# Mutations in an antibody Fv directed at peptide chain release factor 2

The target was peptide chain release factor 2 from Sphingobacteriales: MTYKEQYLYLKQKTADSYNLWIKAQNQLASDEDGFLNEQLWDNLEFSASDLQKSQNEFNKFCSIIRKGKFSAHDILGEQQACA

The starting Fv, numbered sequentially along each chain, was: VH: QVQLVQSGAEVKKPGSSVKVSCKASGGTLSGFGISWVRQAPGQGLEWMGWIYTLLGITNYAQKFQGRVIITADESSNTAYMELNSLKSEDTAVYYCAKLRILFDVKKGTTIIPLIGIWGQGTMVTVSS VL: DIVLTQTPLSLPVSLGDQASISCRSSQSLVNSDGYTLLHWYLQKPGQSPKLLIYKVSKRLSGVPDRFSGSGSGTDFTLKISRVEAEDLGVYFCSQSSEDNTITFGAGTKLELK

This is the structural model for those sequences.
């Protein structure tokens, strides 16, 4: 997997995790008795935790790119997108 | 399922600072918020502030603004409350509690905080 | 600055009595979404507080149906239809309304006569 492919994968994974977290928020907010539903809260909390993991993976990858360890061997446009 | 375990009791001199820890188990700290509430001996509950780590958001009670710092360390799954410039009036049991936060994205910024599971409490005694 | 006033501050009872605890807010607790964000907690002797009822009347899972919350606007009530020994302790009302702040009432101690 190239650094460009890894960048796009992690960016998409983070976007997907964000969208799942938003969906969980909306599901709780739209249900009058949703606040009593422990499964809806568990789902929200799991999706928030998963989003944090995805964001951390993406940020860690971007940190490696900015240090220049891989720029000599990869497509350099992704470094600016990580900024 | 989630359990919150706090650091042990502390005795402090006036003018010093205290930092109480709150370690989460059975769940990932970034999945929920943490609220801090204190209770002076024989007295009621006093909210100090909360943190929601996912968004990096903190909110402090006006009484404690400028003296309290609430932080979280994702890698250790631990939240912290630091109270500076301690006075004898700060003698209390300090609780952390799991905070459920719902953001109403249609209204932009509405936050609906609800305190759930509480830690065991940490006694902080401030005396000369 | 929302102030919650609880009455009574001490409520002596016999087991099996009905108990009624009042919480009055200095202003309406209805938020911009139409929620009334008034909650009830119980702190049993030597324990951390536990949430019993949220949004006025909604009992959490595991809370017995002898507990009922009611009220609107600024006036709220927690009733216990038949007090049991496990119900003894201090009851706090709490609001989580505007400005994302949280406040508590002073507490009502439910204790044996």
């Amino acid at each position: 997997m190239t650094y460009k492919e890894q960048y796009l994968y992690l960016k998409q994974k983070t976007a997907d995790s964000y969208n799942l977290w938003i969906k969980a928020q909306n599901q709780l907010a739209s249900d009058e008795d949703g606040f009593l539903n422990e499964q809806l809260w568990d789902n929200l909390e799991f999706s928030a935790s998963d989003l944090q993991k995805s964001q951390n993976e993406f940020n860690k990858f971007c940190s490696i790119i900015r240090k220049g360890k891989f720029s000599a061997h990869d497509i350099l446009g992704e470094q600016q997108a990580c900024a | 399922q989630v359990q919150l375990v706090q650091s042990g009791a502390e005795v402090k001199k006036p003018g010093s600072s205290v930092k109480v820890s709150c370690k989460a188990s059975g769940g990932t700290l970034s999945g929920f918020g943490i609220s801090w509430v204190r209770q002076a001996p024989g007295q009621g509950l006093e909210w100090m502030g909360w943190i929601y780590t996912l968004l990096g958001i903190t909110n402090y009670a006006q009484k404690f603004q400028g003296r309290v710092i609430i932080t979280a360390d994702e890698s250790s799954n631990t939240a912290y409350m630091e109270l500076n410039s301690l006075k004898s009036e700060d003698t209390a049991v300090y609780y952390c509690a799991k905070l459920r936060i719902l953001f109403d994205v249609k209204k932009g910024t509405t936050i609906i905080p609800l305190i759930g599971i509480w830690g065991q409490g940490t006694m902080v005694t401030v005396s000369s | 600055d929302i102030v919650l006033t609880q009455t009574p501050l001490s409520l002596p009872v016999s087991l099996g009595d009905q108990a009624s605890i009042s919480c009055r807010s200095s202003q309406s607790l209805v938020n911009s979404d139409g929620y009334t964000l008034l909650h009830w907690y119980l702190q049993k002797p030597g324990q951390s507080p536990k949430l019993l009822i949220y949004k006025v009347s909604k009992r959490l899972s595991g809370v017995p149906d002898r507990f009922s919350g009611s009220g609107s606007g600024t006036d709220f009530t927690l009733k216990i239809s038949r007090v049991e020994a496990e119900d003894l302790g201090v009851y706090f009302c709490s609001q989580s309304s505007e400005d994302n702040t949280i406040t508590f009432g002073a507490g009502t101690k439910l204790e044996l006569k």

All structures and binding effects described here were predicted by computation, and none was measured.

Candidate 1 changed heavy Arg100 to Tyr and heavy Leu102 to Phe in CDR-H3. The arginine had formed salt bridges with target Glu38 and Glu45 and lain against Trp41, while the leucine had contacted target Gln25, Leu28, Ala29 and Phe35. This variant was predicted to be a far weaker binder than the starting design, which remained the incumbent. It could not be placed reliably on the target, so lost charge pairing and crowding by the rings were only possible explanations.

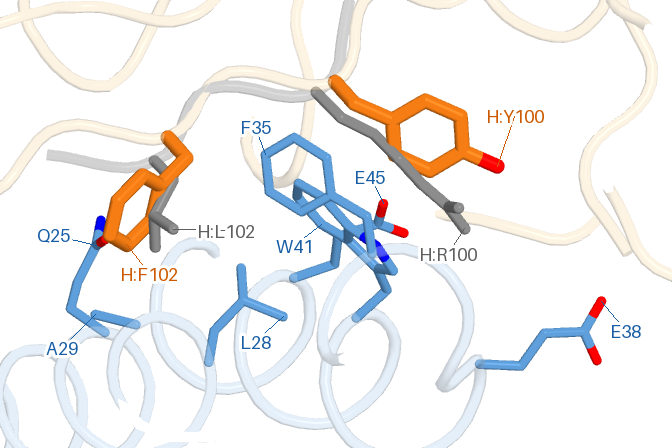
Heavy Arg100 to Tyr and Leu102 to Phe, with old side chains gray, new ones orange, and target residues including Phe35, Glu38, Trp41 and Glu45 blue. Throughout, dashed lines are the polar contacts of just the one model drawn; some don't hold up in repeat predictions, and the text doesn't count them.

Candidate 2 changed heavy Thr53 to Tyr in CDR-H2, where the threonine had only grazed target Gln52. In predicted binding, the advantage went to the variant, which became the incumbent. The tyrosine packed against Gln52, probably because its longer side chain spanned a gap that threonine left open.

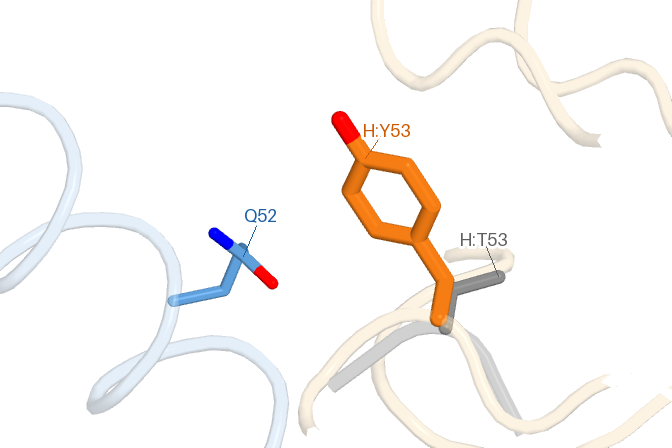
Heavy Thr53 to Tyr, beside target Gln52.

Candidate 3 combined heavy Phe103 to Tyr and Pro113 to Ile in CDR-H3 with light Tyr54 to Leu in the framework. Heavy Phe103 had contacted target Trp21 and Gln25, the proline had lacked a stable partner, and light Tyr54 had rested on target Phe35 and Leu36. Against the incumbent, modelled binding was stronger, and all three mutations were carried forward. Heavy Tyr103 kept a backbone hydrogen bond to target Gln25 but lost the packing, light Leu54 retained both neighbours, and heavy Ile113 reached target Phe35. Added hydrophobic contact there may have helped, although no mutation was tested alone.

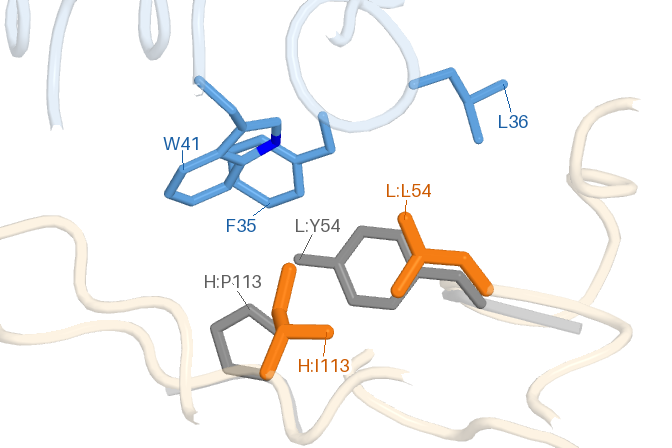
Light Tyr54 to Leu and heavy Pro113 to Ile, with target Phe35, Leu36 and Trp41.

Candidate 4 changed heavy Phe32 to Lys in CDR-H1 and heavy Ile113 to Gly. The phenylalanine had brushed target Glu45, and the isoleucine had lain against target Phe35. The predicted effect was to reduce binding, and neither was kept. Heavy Lys32 met Glu45 without forming a salt bridge, while the glycine lost contact with the target. Packing shifted elsewhere, with heavy Thr28 and Ser30 also losing contacts. Removal of the hydrophobic side chain was one plausible cause.

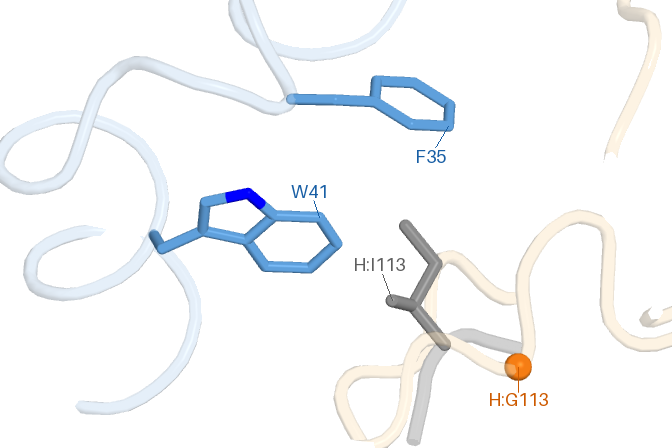
Heavy Ile113 to Gly, with target Phe35 and Trp41.

Candidate 5 changed heavy Val105 to Pro, at a CDR-H3 position touching target Ile22. Carrying this mutation, the Fv was unchanged in predicted binding, and the incumbent stood. Proline kept the contact, and heavy Tyr103 gained one with target Trp21. Either small nonpolar residue apparently suited Ile22.

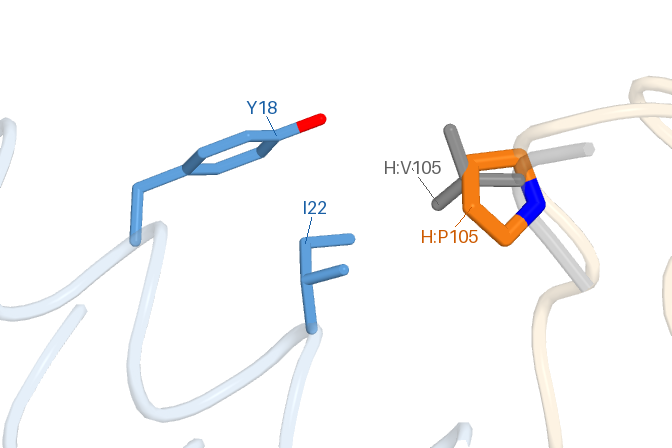
Heavy Val105 to Pro, with target Tyr18 and Ile22.

Candidate 6 combined heavy Leu102 to Glu, heavy Tyr103 to Trp and light Leu54 to Asn. Both leucines had helped cover target Phe35 and nearby nonpolar residues, and the tyrosine had made the backbone hydrogen bond to target Gln25. The variant was computed to be a far weaker binder than the incumbent and was discarded. No dependable model of the complex emerged. Placing charged and polar groups on a hydrophobic patch was probably costly, though the bulkier tryptophan may have contributed.

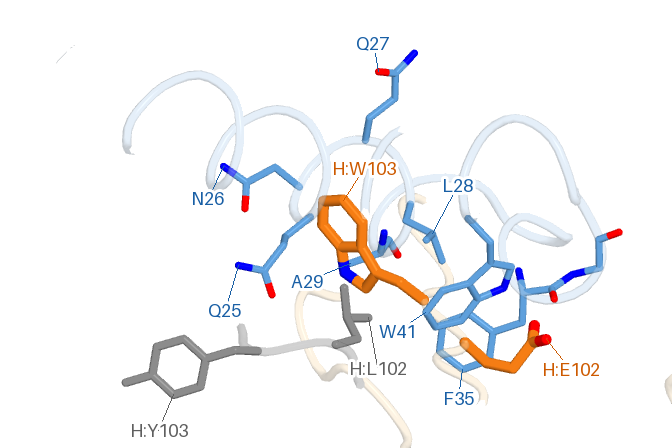
Heavy Leu102 to Glu and Tyr103 to Trp, superimposed on the earlier design's pose, with target residues including Gln25, Leu28, Ala29 and Phe35.

Candidate 7 changed heavy Tyr52 to Glu in CDR-H2 and light Leu54 to Phe. The tyrosine had skimmed target Trp21 and Ala48, and the leucine had contacted target Phe35 and Leu36. The predicted advantage lay with the incumbent, which was retained. The glutamate found no lasting partner, while the phenylalanine kept the leucine's contacts. Among other shifts, heavy Val105 left target Ile22 and heavy Ile113 left target Phe35, losses that may have outweighed new contacts by heavy Thr28 and Tyr103.

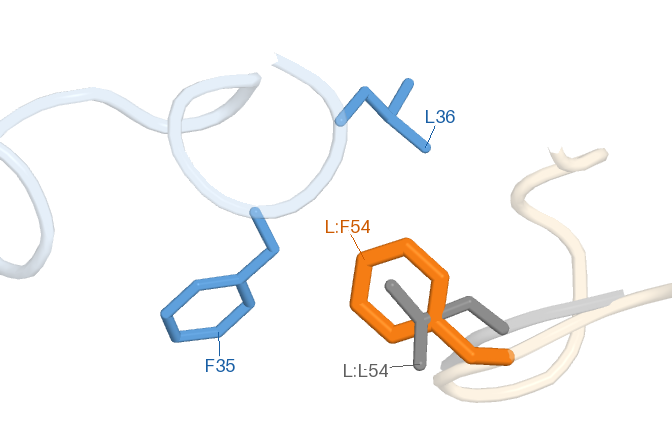
Light Leu54 to Phe, with target Phe35 and Leu36.

Candidate 8 changed heavy Thr28 to Ser in CDR-H1 and heavy Ile111 to Thr in CDR-H3. The old residues had packed against target Ser49 and Phe35, respectively. Relative to the incumbent, predicted binding was stronger, and both mutations were adopted. The serine made only marginal contact and the threonine none that persisted. However, heavy Phe32 engaged target Glu45, heavy Tyr103 met target Trp21, and heavy Leu102 exchanged target Ala29 for Trp41. The smaller side chains may have let the loops settle more favorably.

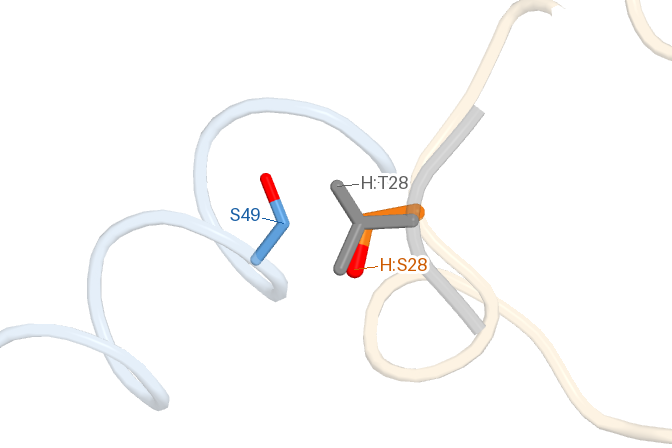
Heavy Thr28 to Ser, beside target Ser49.

Candidate 9 combined heavy Val105 to Pro and Gly116 to Lys in CDR-H3 with light Val30 to Leu in CDR-L1. Only heavy Val105 had held a consistent contact, with target Ile22. The mutations essentially left modelled binding as it was and were not kept. Proline preserved that contact, lysine formed a salt bridge with target Glu38, and light Leu30 remained unengaged. Heavy Leu102 lost target Leu28, so the contacts changed without evident net benefit.

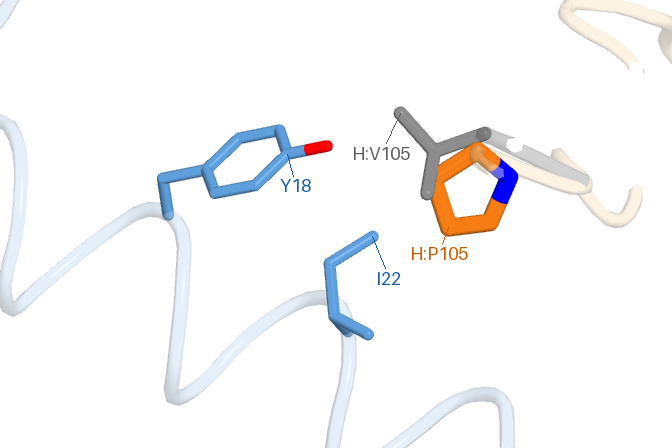
Heavy Val105 to Pro, near target Tyr18 and Ile22.

Candidate 10 carried only heavy Gly116 to Lys, at a position that had not engaged the target. With this mutation, the Fv was about unchanged in computed binding, and glycine stayed. The salt bridge to target Glu38 formed again. The cost of desolvating and ordering the lysine may have cancelled its value, particularly as heavy Arg100 already paired with that glutamate.

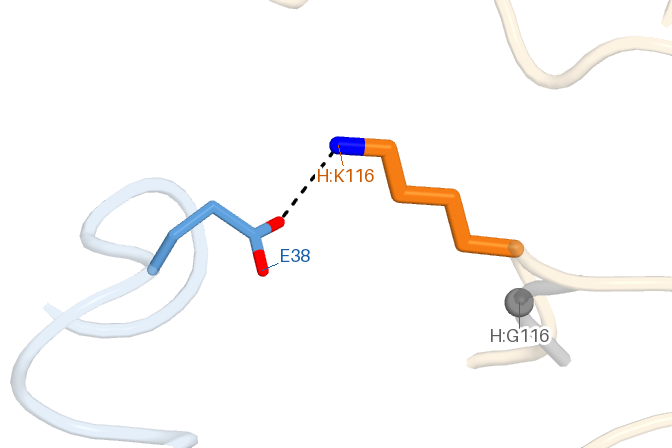
Heavy Gly116 to Lys, beside target Glu38.

Candidate 11 repeated heavy Val105 to Pro alone on the current incumbent, where valine still touched target Ile22. The variant was essentially no different in predicted binding and was set aside. Proline again maintained the contact, while heavy Leu102 lost target Leu28, suggesting that this small rearrangement was tolerated.

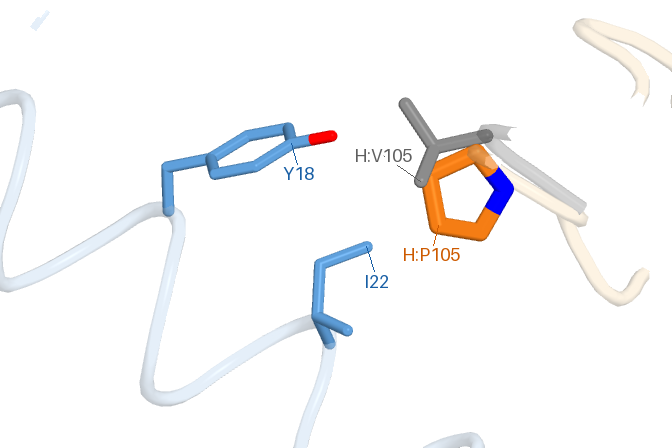
Heavy Val105 to Pro, alongside target Tyr18 and Ile22.

Candidate 12 changed heavy Arg100 to Tyr and heavy Tyr103 to Ser. The arginine had paired with target Glu38 and Glu45 beside Trp41, and the tyrosine had engaged target Trp21 and Gln25. The incumbent held the advantage in predicted binding and was kept. Heavy Ser103 preserved both interactions, but heavy Tyr100 retained only Trp41. Loss of the salt bridges was the likeliest cause, although heavy Leu55 also parted from target Trp21 and the mutations were not separated.

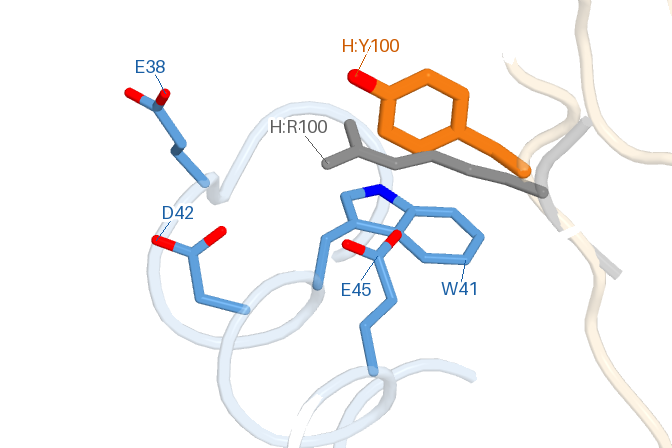
Heavy Arg100 to Tyr, with target Glu38, Trp41, Asp42 and Glu45.

Candidate 13 combined heavy Leu114 to Gly in CDR-H3, heavy Gly116 to Lys and light Val30 to Leu. Of these, only heavy Leu114 had reached the target, lightly touching Phe35 and Trp41. Modelled binding was roughly equivalent, so the incumbent remained. The new glycine and leucine made no stable contacts, and the lysine again paired with target Glu38. The lost peripheral contact apparently mattered little.

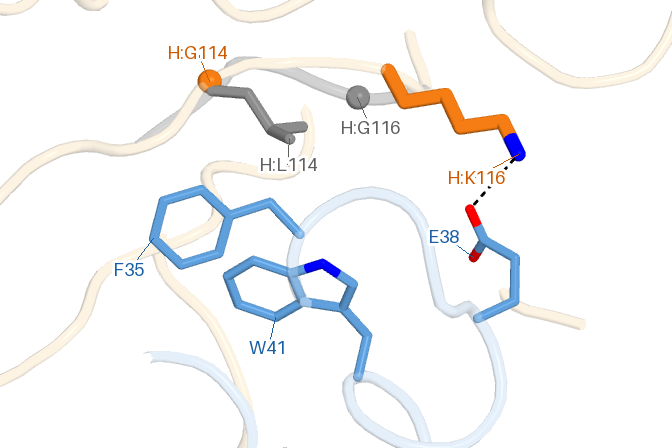
Heavy Leu114 to Gly and Gly116 to Lys, with target Phe35, Glu38 and Trp41.

Candidate 14 changed heavy Tyr52 to Thr, heavy Leu54 to Phe and heavy Val105 to His. The leucine, in CDR-H2, had sat among target Trp21, Ala48, Leu51 and Gln52, with the tyrosine at that site's edge and the valine on target Ile22. Together the mutations reduced predicted binding and were dropped. Phenylalanine and histidine kept their predecessors' partners, threonine had none, and heavy Leu102 lost target Trp41. These modest contact changes did not clearly explain the result.

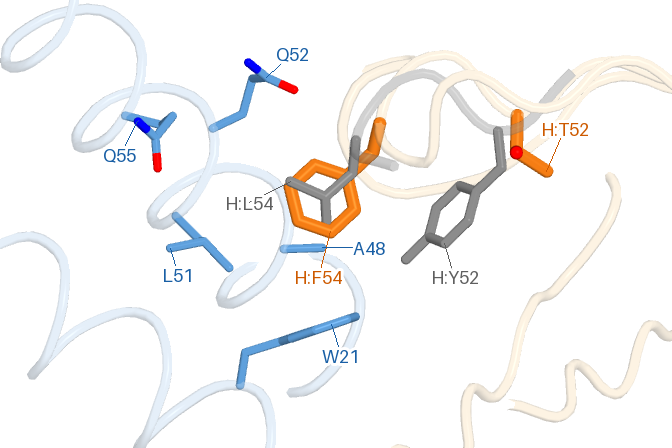
Heavy Leu54 to Phe and Tyr52 to Thr, with target Trp21, Ala48, Leu51, Gln52 and Gln55.

Candidate 15 changed heavy Leu54 to Tyr, in that same site, and heavy Leu114 to Val, on the fringe of target Phe35 and Trp41. Carrying both, the Fv was impaired in modelled binding, and the incumbent stood. The tyrosine lost target Ala48 and the valine made no lasting contact. Heavy Leu55 also left target Trp21, and light Leu54 left target Leu36. With candidate 14, this suggested that rings fitted heavy position 54 less well than leucine, though neither substitution was isolated.

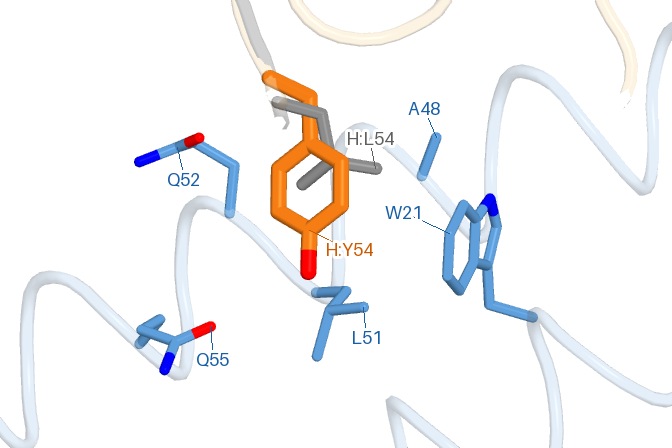
Heavy Leu54 to Tyr, with target Trp21, Ala48, Leu51, Gln52 and Gln55.

Candidate 16 changed heavy Ile101 to Gly in CDR-H3, where the isoleucine had grazed target Gln25, Trp41 and Leu44. The variant was predicted to bind much like the incumbent and was not adopted. Glycine stayed in faint contact with Trp41 and Leu44, implying that the side chain had contributed little.

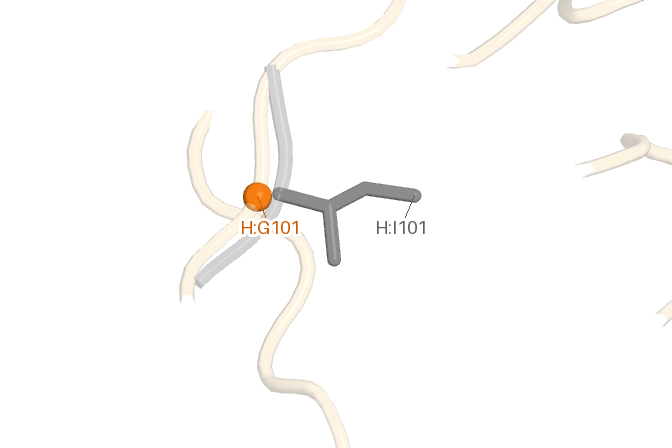
Heavy Ile101 to Gly, with no target residue near enough to show.

Candidate 17 changed heavy Leu29 to Ile, at a CDR-H1 position without a regular target partner. The predicted result was a tie, and leucine was retained. Isoleucine likewise stayed off the target, consistent with a conservative exchange outside the contact surface.

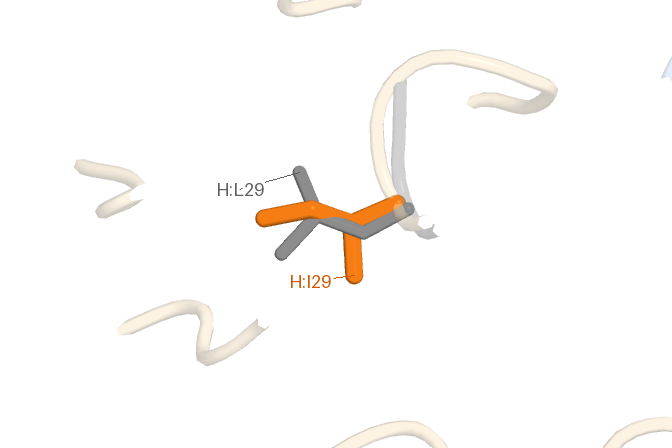
Heavy Leu29 to Ile, with no target residue within drawing range.

Candidate 18 changed heavy Ser30 to Phe in CDR-H1, where the serine had rested against target Gln52. Against the incumbent, computed binding was weaker, and serine stayed. Phenylalanine still contacted Gln52, but heavy Tyr53 no longer did. The new ring probably displaced the packing gained in candidate 2.

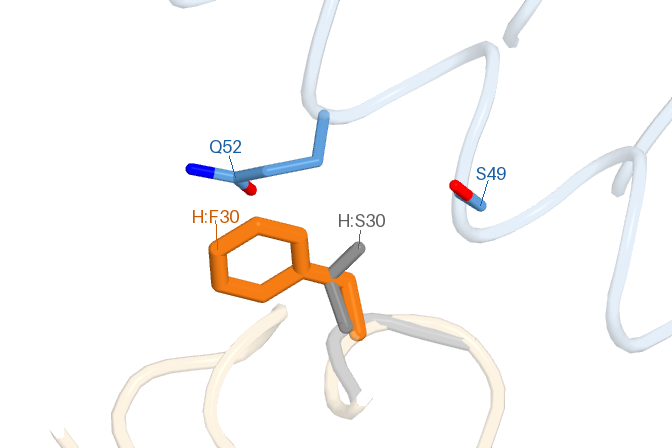
Heavy Ser30 to Phe, with target Ser49 and Gln52.

The best design overall was candidate 8, carrying heavy Ser28, Tyr53, Tyr103, Thr111 and Ile113 and light Leu54. Its interface was modelled with confidence, and it was predicted to bind far better than the starting Fv.

Its sequence was: VH: QVQLVQSGAEVKKPGSSVKVSCKASGGSLSGFGISWVRQAPGQGLEWMGWIYYLLGITNYAQKFQGRVIITADESSNTAYMELNSLKSEDTAVYYCAKLRILYDVKKGTTTIILIGIWGQGTMVTVSS VL: DIVLTQTPLSLPVSLGDQASISCRSSQSLVNSDGYTLLHWYLQKPGQSPKLLILKVSKRLSGVPDRFSGSGSGTDFTLKISRVEAEDLGVYFCSQSSEDNTITFGAGTKLELK

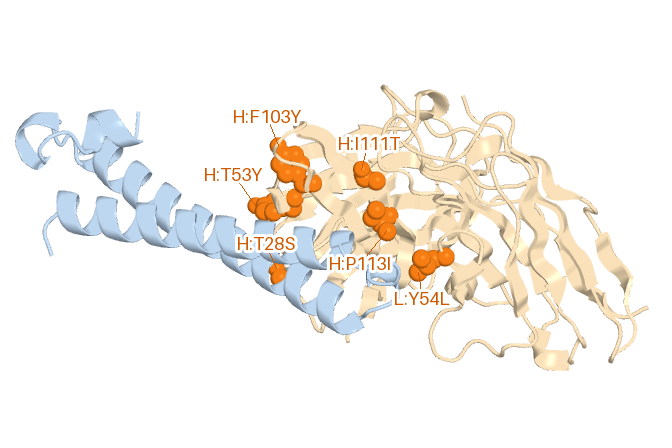
The final complex, with the target pale blue, the Fv pale orange and side chains that differ from the start as orange spheres.

Overall, the predictions favored hydrophobic cover for target Phe35, Leu36 and Trp41, supplied by heavy Leu102, heavy Ile113 and light Leu54. Positive charges flanked this patch: heavy Arg100 paired with target Glu38 and Glu45, heavy Lys98 with Glu45, and light Lys58 with target Glu32 and Asp33. Around target Trp21, the preferred design used leucines at heavy positions 54 and 55, with a backbone hydrogen bond from heavy position 103 to target Gln25 and a small nonpolar residue at heavy position 105 for target Ile22. Target Gln52 was best served by tyrosine at heavy position 53 and a small neighbour at heavy position 30, while heavy Glu74 hydrogen-bonded to target Asn56.

The predictions disfavored a bulky ring at heavy position 30. On the evidence of combined mutations only, they also argued against replacing heavy Arg100 or Tyr52, removing the side chain of heavy Ile113, placing rings at heavy position 54, and putting aromatic or polar residues at heavy position 102 or light position 54. An additional salt bridge to target Glu38 offered no predicted gain.